Binding the Swt1-like HEPN domain of a Paracoccus protein

This site on the Paracoccus Swt1-like HEPN domain-containing protein poses a problem of mixed chemistry. Its helices and loops set arginines and a few acidic residues among hydrophobic side chains and glycines, so a binder must accommodate charged and nonpolar surface side by side. The structures and outcomes described here are unverified predictions from a model, not measurements.

Target sequence: MARIGAPPETHYTLPADFAAALGQCVASFGWLEEIIKRTIYALDRARLADDLTEEELQSWLTRMVSIADDSMGTLIEQLDAAMRRYPGLRDRNRITDRLAEIRLQRNLLCHASWRPTEDKARWHPAFVNTKGEVQRQPLGIADLDAVRADTVEIGTRVLRVMRATGVQGYWAGDDEA

Starting 79-residue minibinder: MSKKFKRVLKKIILMVESAIDFFDLDPEKLEKLVKKLKKEKDEEKIIEILEEILEVYKNSTGFEVEVKNLEKLIKKMKE

A model of the two together, with the target as the first chain:
């Protein structure tokens, strides 16, 4: 594997307020991934025969979770496919485009090593991939809050797609109507 | 009306309100019917409004699955 850059020798401790904002982003990404999985279930369940047993449904969901456990890109592709099969569904391209943008932010924020800048309120995320790409702009709390807000907003829209199907059951989120 | 009736009614309202945002259904008629649902207290009249909503779905092409799901929910309310 080609060497793209060396990590810093120092482990840097983030300020508490910055770390809290980052933590809220991570929590929001986890919530978004759950909503995507549940919406894929609802869209696919709406198209499946009604005679599947509870065990068959659970087995199918277990396989879906396994497929999507480490790849948001795979989840977005599966959601896009499920939405394309659903006639009359509007806003499909906007949802997919917004999810792709969030995926890039999630990859940066979850995988970055954080390096200080002269402005203690801002931190440089260093994210090394096979292309050598590194986030170049320092980030502050306001930038993190914006990512969280975008994540929650698009997740809410995906949740509304799920609700429009009318599918019921635990995996469709009907425990708390 | 019972807690079960109210709970299922709430689920139907969420379904229909979400459908207005995302499906090519008659949104003006559905919005009007949902507003009537939210104000109505008589269970028989509520069911009549729900049957009107169901007809909007049935008169639209491509919503056979939603019709089935809505029929199941309405049936559950009558139990």
């Amino acid at each position: 594997m080609a060497r793209i850059g060396a990590p810093p020798e120092t482990h840097y401790t983030l300020p508490a307020d910055f770390a809290a904002a980052l933590g809220q982003c991570v929590a929001s990404f986890g919530w978004l991934e759950e909503i995507i999985k549940r919406t894929i279930y609802a869209l696919d369940r709406a198209r499946l025969a009604d005679d599947l047993t509870e065990e068959e449904l659970q087995s199918w969901l277990t396989r879906m979770v396994s497929i999507a456990d480490d790849s948001m890109g795979t989840l977005i592709e599966q959601l896009d496919a499920a939405m394309r099969r659903y006639p009359g569904l509007r806003d499909r391209n906007r949802i997919t485009d917004r999810l792709a943008e969030i995926r890039l932010q999630r990859n940066l924020l979850c995988h970055a090593s954080w390096r200080p800048t002269e402005d203690k309120a801002r931190w440089h995320p260093a994210f090394v991939n096979t292309k050598g790409e590194v986030q170049r702009q320092p980030l502050g709390i306001a930038d993190l809050d914006a990512v969280r807000a975008d994540t929650v907003e698009i997740g809410t829209r995906v949740l509304r797609v799920m609700r429009a199907t009318g599918v019921q059951g635990y995996w469709a989120g009907d425990d708390e109507a | 009306m019972s807690k079960k009736f109210k709970r299922v009614l709430k689920k139907i309202i969420l379904m229909v309100e979400s459908a207005i945002d995302f499906f090519d259904l008659d949104p003006e008629k559905l919005e009007k019917l949902v507003k009537k649902l939210k104000k109505e207290k008589d269970e028989e009249k509520i069911i009549e409004i729900l049957e009107e909503i169901l007809e909007v779905y049935k008169n639209s092409t491509g919503f056979e699955v939603e019709v089935k799901n809505l029929e199941k929910l309405i049936k559950k309310m009558k139990e």

Every change is made in the binder, on the best design so far, called the template. The starting template cannot be placed reliably on the target, so its contacts are unknown.

The first variant, N69K, replaces an asparagine in helix 4. With N69K, the binder is expected to bind about as tightly as before. Lys69 lies against the target's Gly166, but this brings no clear benefit, and the template stays.

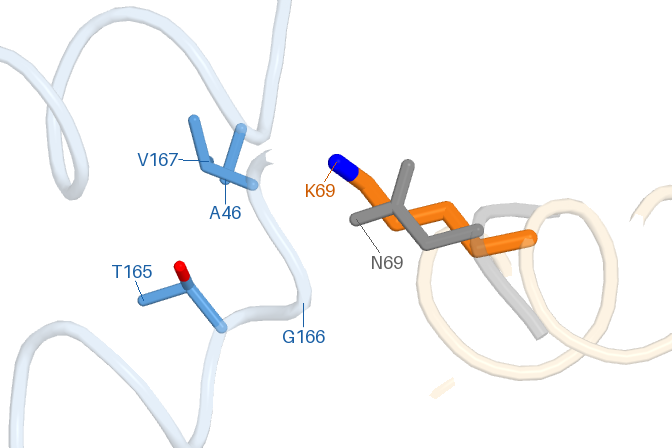
N69K near target Ala46, Thr165, Gly166 and Val167, with the old side chain gray, the new one orange and target residues blue. The close-ups each come from a single predicted structure, whose polar contacts are dashed; some don't hold up in repeat predictions, and the text doesn't count them.

F23L and G62W alter two loop residues, shrinking an aromatic side chain and giving a glycine a bulky ring. Once they are introduced, the predicted interaction weakens. The binder remains unplaced, so no contact explains the decline.

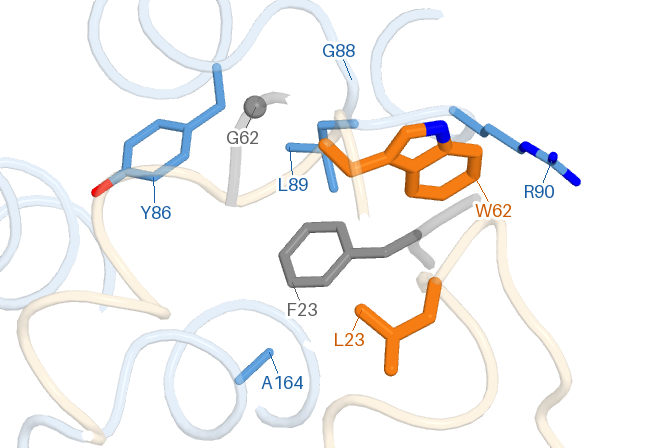
F23L and G62W, with target Tyr86, Gly88, Leu89, Arg90 and Ala164.

I20K puts a charge in helix 1, while L73A trims a leucine in helix 4. Relative to the template, they weaken the modelled association. Again no dependable complex emerges, though losing two hydrophobic side chains may loosen the binder's fold.

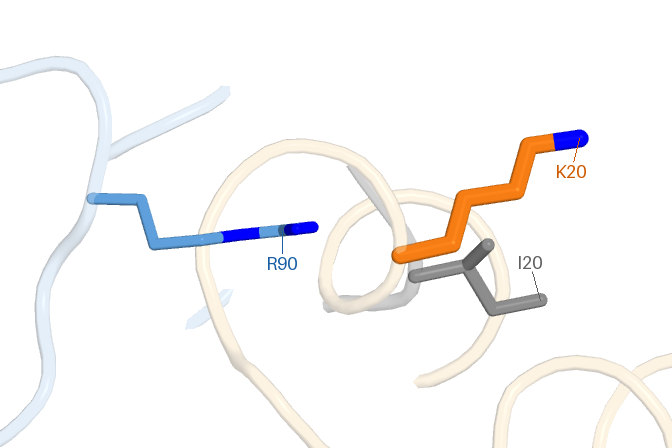
I20K beside target Arg90.

F23L is next paired with N69W, an aromatic replacement in helix 4. The combination is predicted to reduce affinity. The binder's position is still uncertain, and the changes cannot be judged separately.

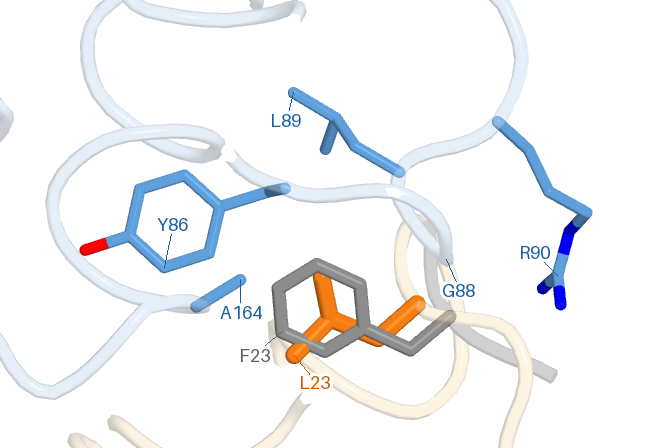
F23L among target Tyr86, Gly88, Leu89, Arg90 and Ala164.

I20L swaps isoleucine for its isomer, and E66L removes a charge from helix 4. As a result, predicted affinity is gained, and this variant becomes the template. The binder now has a defined place: Leu20 makes a backbone hydrogen bond to the target's Arg90, and Leu66 rests against target Tyr86 and Thr165. Leucine plausibly suits that ring and methyl group better than glutamate, which is costly to strip of water, but neither change is tested alone.

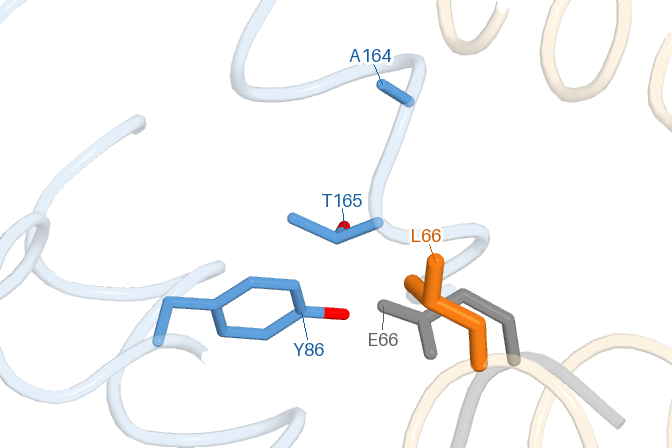
E66L with target Tyr86, Ala164 and Thr165.

A19M lengthens a helix 1 residue that grazes the target's Ala164, and D24W replaces a loop aspartate salt-bridged to target Arg90. With both, the binder is expected to bind far less tightly. The defined binding mode disappears. Tryptophan cannot supply the charge pairing, and methionine may crowd the interface.

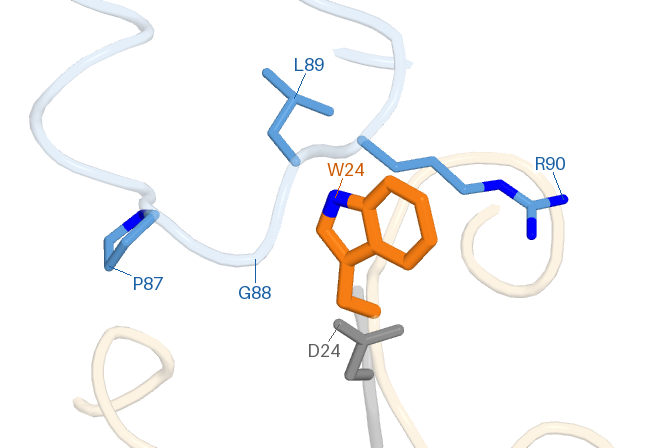
D24W near target Pro87, Gly88, Leu89 and Arg90.

F23L is now combined with G62M. In this template, Phe23 nestles among the target's Tyr86, Gly88, Leu89 and Ala164 and makes a backbone hydrogen bond to Arg90, while Gly62 brushes target Pro87. Once the pair is introduced, the predicted interaction weakens, and the placement becomes unreliable. Leucine may underfill the space the ring occupies. All three variants containing F23L fare worse, although each carries a second change.

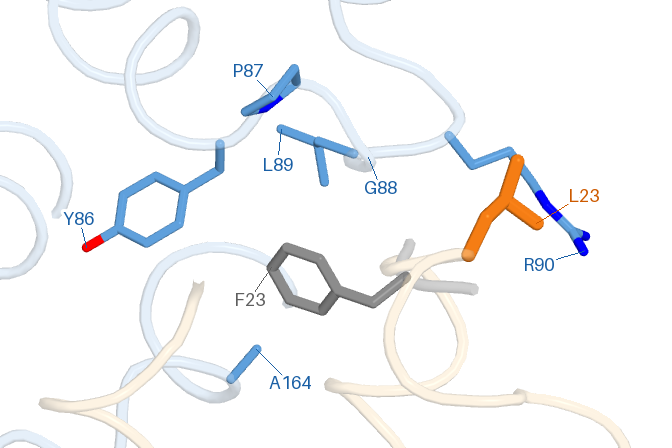
F23L with target Tyr86, Pro87, Gly88, Leu89, Arg90 and Ala164.

L66M and N69R both alter helix 4. Leu66 contacts the target's Tyr86 and Thr165, while Asn69 hydrogen-bonds to the Thr165 backbone and touches Gly166. Relative to the template, the pair weakens the computed association. No convincing complex remains, perhaps because these longer, more flexible side chains reproduce the short-range contacts poorly.

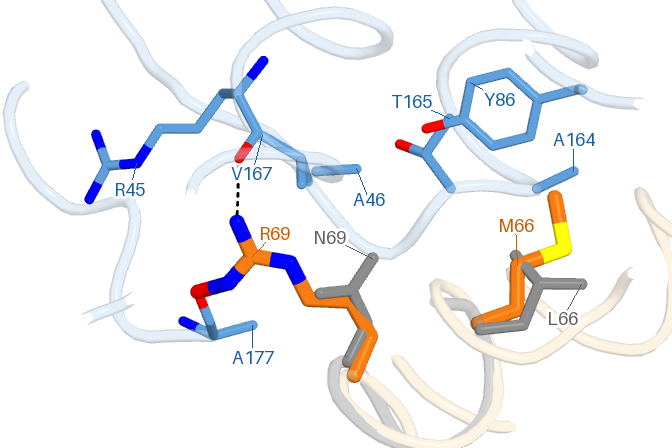
N69R and L66M near target Ala46, Tyr86, Ala164 and Thr165.

R7L and M15R change helix 1, where Arg7 forms a salt bridge with the target's Glu176 and Met15 covers target Gly166. Together they are predicted to reduce affinity sharply. The binder loses its settled position, with an ion pair removed and a charge added at a nonpolar contact.

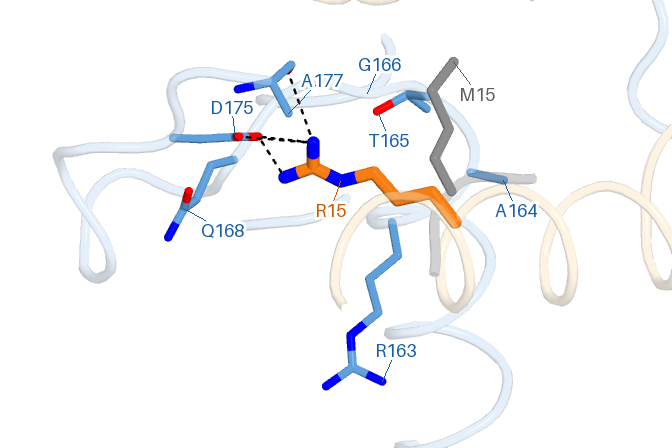
M15R near target Arg163, Ala164, Gly166 and Gln168.

M15R is then made alone, replacing the methionine over target Gly166 while keeping Arg7. As a result, predicted affinity is lost, though less severely than with the pair. The placement again dissolves, suggesting that this spot, near the target's Arg163, tolerates a positive charge poorly. The milder loss hints that Arg7 also helps this template.

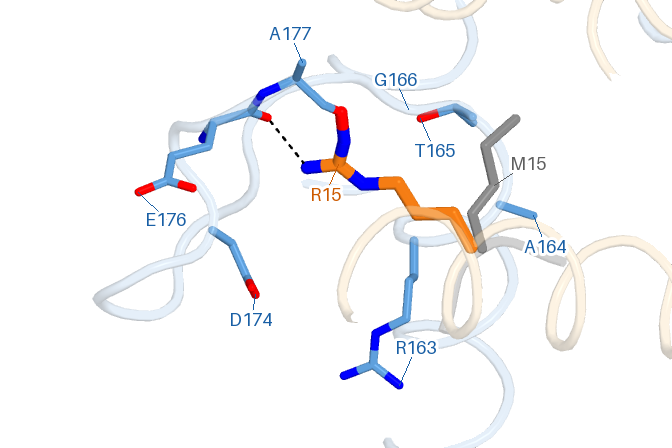
M15R with target Arg163, Ala164, Thr165 and Gly166.

F22Q is paired with N69I. Phe22, in helix 1, contacts the target's Asp91, Arg157, Arg160 and Val161 and shares a main-chain hydrogen bond with Arg90; Asn69 bonds to the backbone of target Thr165. With these changes, the binder is expected to bind much less tightly. It can no longer be positioned with confidence. Glutamine probably suits the hydrophobic contact poorly, and an isoleucine side chain cannot make asparagine's hydrogen bond.

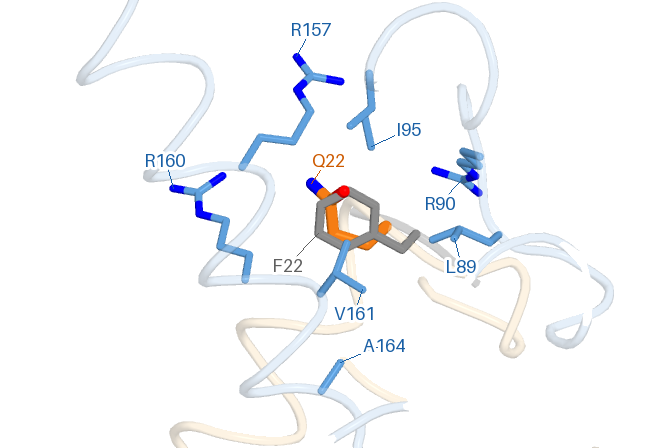
F22Q among target Leu89, Arg90, Arg157, Arg160 and Val161.

K10R changes a helix 1 lysine that has no persistent contact with the target. Once it is introduced, the predicted interaction strengthens, and the variant becomes the template. Arg10 makes no lasting contact either, although the binder's Phe22 now also reaches target Leu89. The effect may be indirect, and the contacts do not establish its cause.

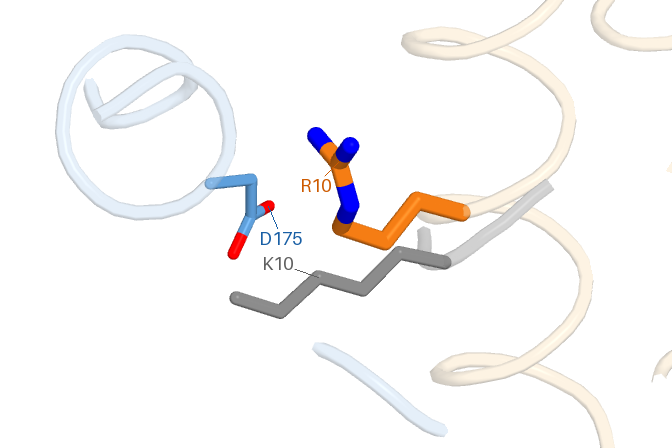
K10R near target Asp175.

L20M and D24L alter two residues beside the target's Arg90: Leu20 makes a backbone hydrogen bond to it, and Asp24 now touches it only lightly. Relative to the template, they greatly weaken the modelled association. The complex becomes ill-defined. As with D24W, a hydrophobic group replaces an acid next to an arginine, a likely cost, though methionine may contribute.

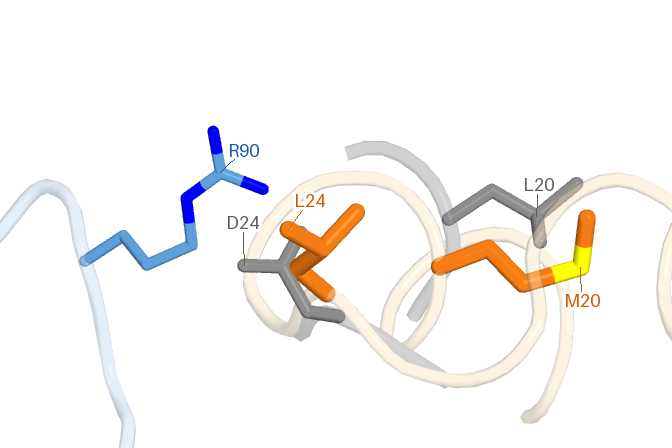
D24L and L20M beside target Arg90.

L20I restores the original isoleucine at the backbone bond to target Arg90. F22V shrinks the residue lying against target Leu89, Asp91, Arg157, Arg160 and Val161. This combination is predicted to enhance affinity greatly, and it becomes the template. Both positions keep their backbone bonds to Arg90, and Val22 retains Leu89, Arg160 and Val161. Elsewhere, the binder's Asp21 gains a backbone hydrogen bond to target Arg157, Asp24 gains a main-chain bond with target Gly88, and Lys11 meets target Gln168, while Asn69 leaves target Gly166. The smaller valine may let this stretch of backbone settle closer, although L20I could share the credit.

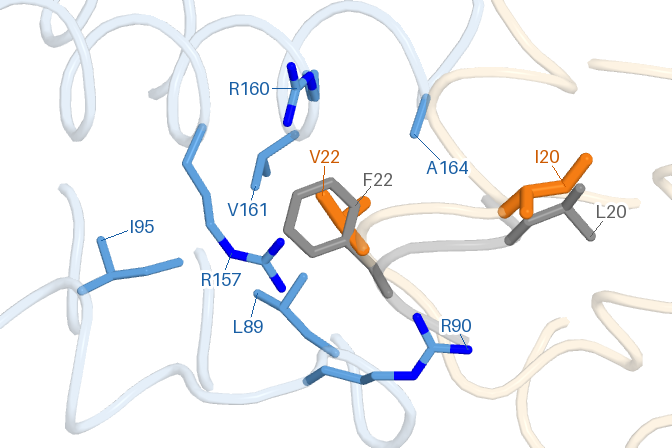
F22V and L20I with target Leu89, Arg90, Arg157, Arg160 and Val161.

V22F and L66E restore two starting residues. Val22 sits against the target's Leu89, Arg160 and Val161, while Leu66 now only skims target Tyr86, Ala164 and Thr165. As a result of the pair, much predicted affinity is lost. This sequence differs from the start only by K10R and likewise has no reliable placement. Arg10 is therefore insufficient alone, and valine at 22, leucine at 66 or both appear necessary.

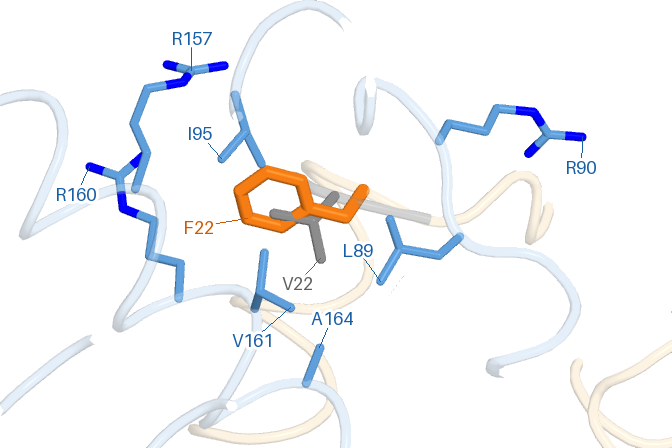
V22F among target Leu89, Arg90, Arg157, Arg160 and Val161.

A19I and G62S enlarge two small residues, which lightly touch the target's Ala164 and Pro87 respectively. With both, the binder is expected to bind far less tightly. Yet Ile19 presses more fully against Ala164, Ser62 still grazes Pro87, and the binder's Lys68 gains a salt bridge to target Asp50. These contacts do not explain the loss; crowding at 19 or strain in a loop that needs glycine is possible.

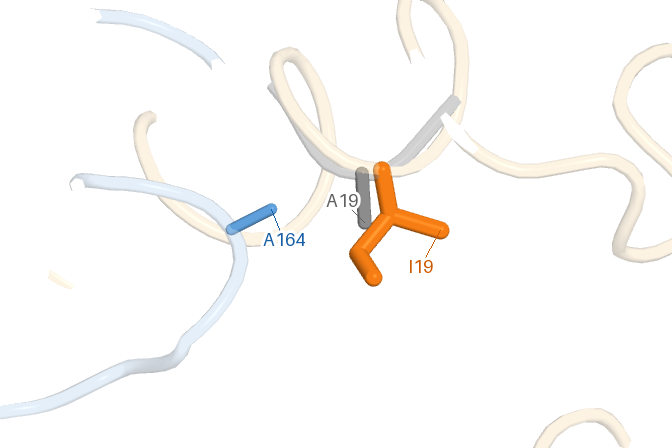
A19I beside target Ala164.

The best design overall carries K10R, F22V and E66L, with position 20 back at isoleucine. It has a confidently modelled interface and is predicted to bind far better than the start.

Final sequence: MSKKFKRVLRKIILMVESAIDVFDLDPEKLEKLVKKLKKEKDEEKIIEILEEILEVYKNSTGFEVLVKNLEKLIKKMKE

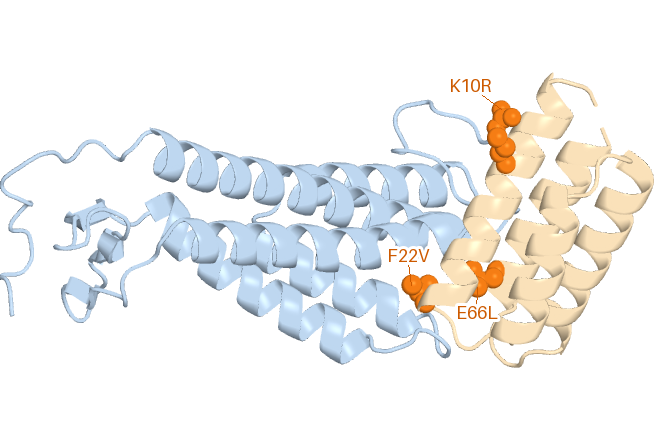
The final complex, with the target pale blue, the binder pale orange and side chains that differ from the start as orange spheres.

The predictions favor an interface centered on binder positions 20 to 24, which make backbone hydrogen bonds with the target's Gly88, Arg90 and Arg157. They favor a compact hydrophobic residue at 22, phenylalanine at 23 against target Tyr86, Leu89 and Ala164, and aspartates at 21 and 24 to pair with target Arg160 and Arg90. Earlier in helix 1, uncharged Met15 covers target Ala164 and Gly166, and arginine is preferred to lysine at 10 for unclear reasons. Helix 4 adds Val65 and Leu66 near target Tyr86, Asn69 bonded to the backbone of target Thr165, and Lys72 paired with target Asp50.

The clearest thing to avoid is arginine at 15. With less certainty, because these changes come in pairs, the predictions also disfavor larger side chains at 19 and 62, glutamine or a bulky ring at 22, leucine at 23, hydrophobic residues at 24 and glutamate at 66.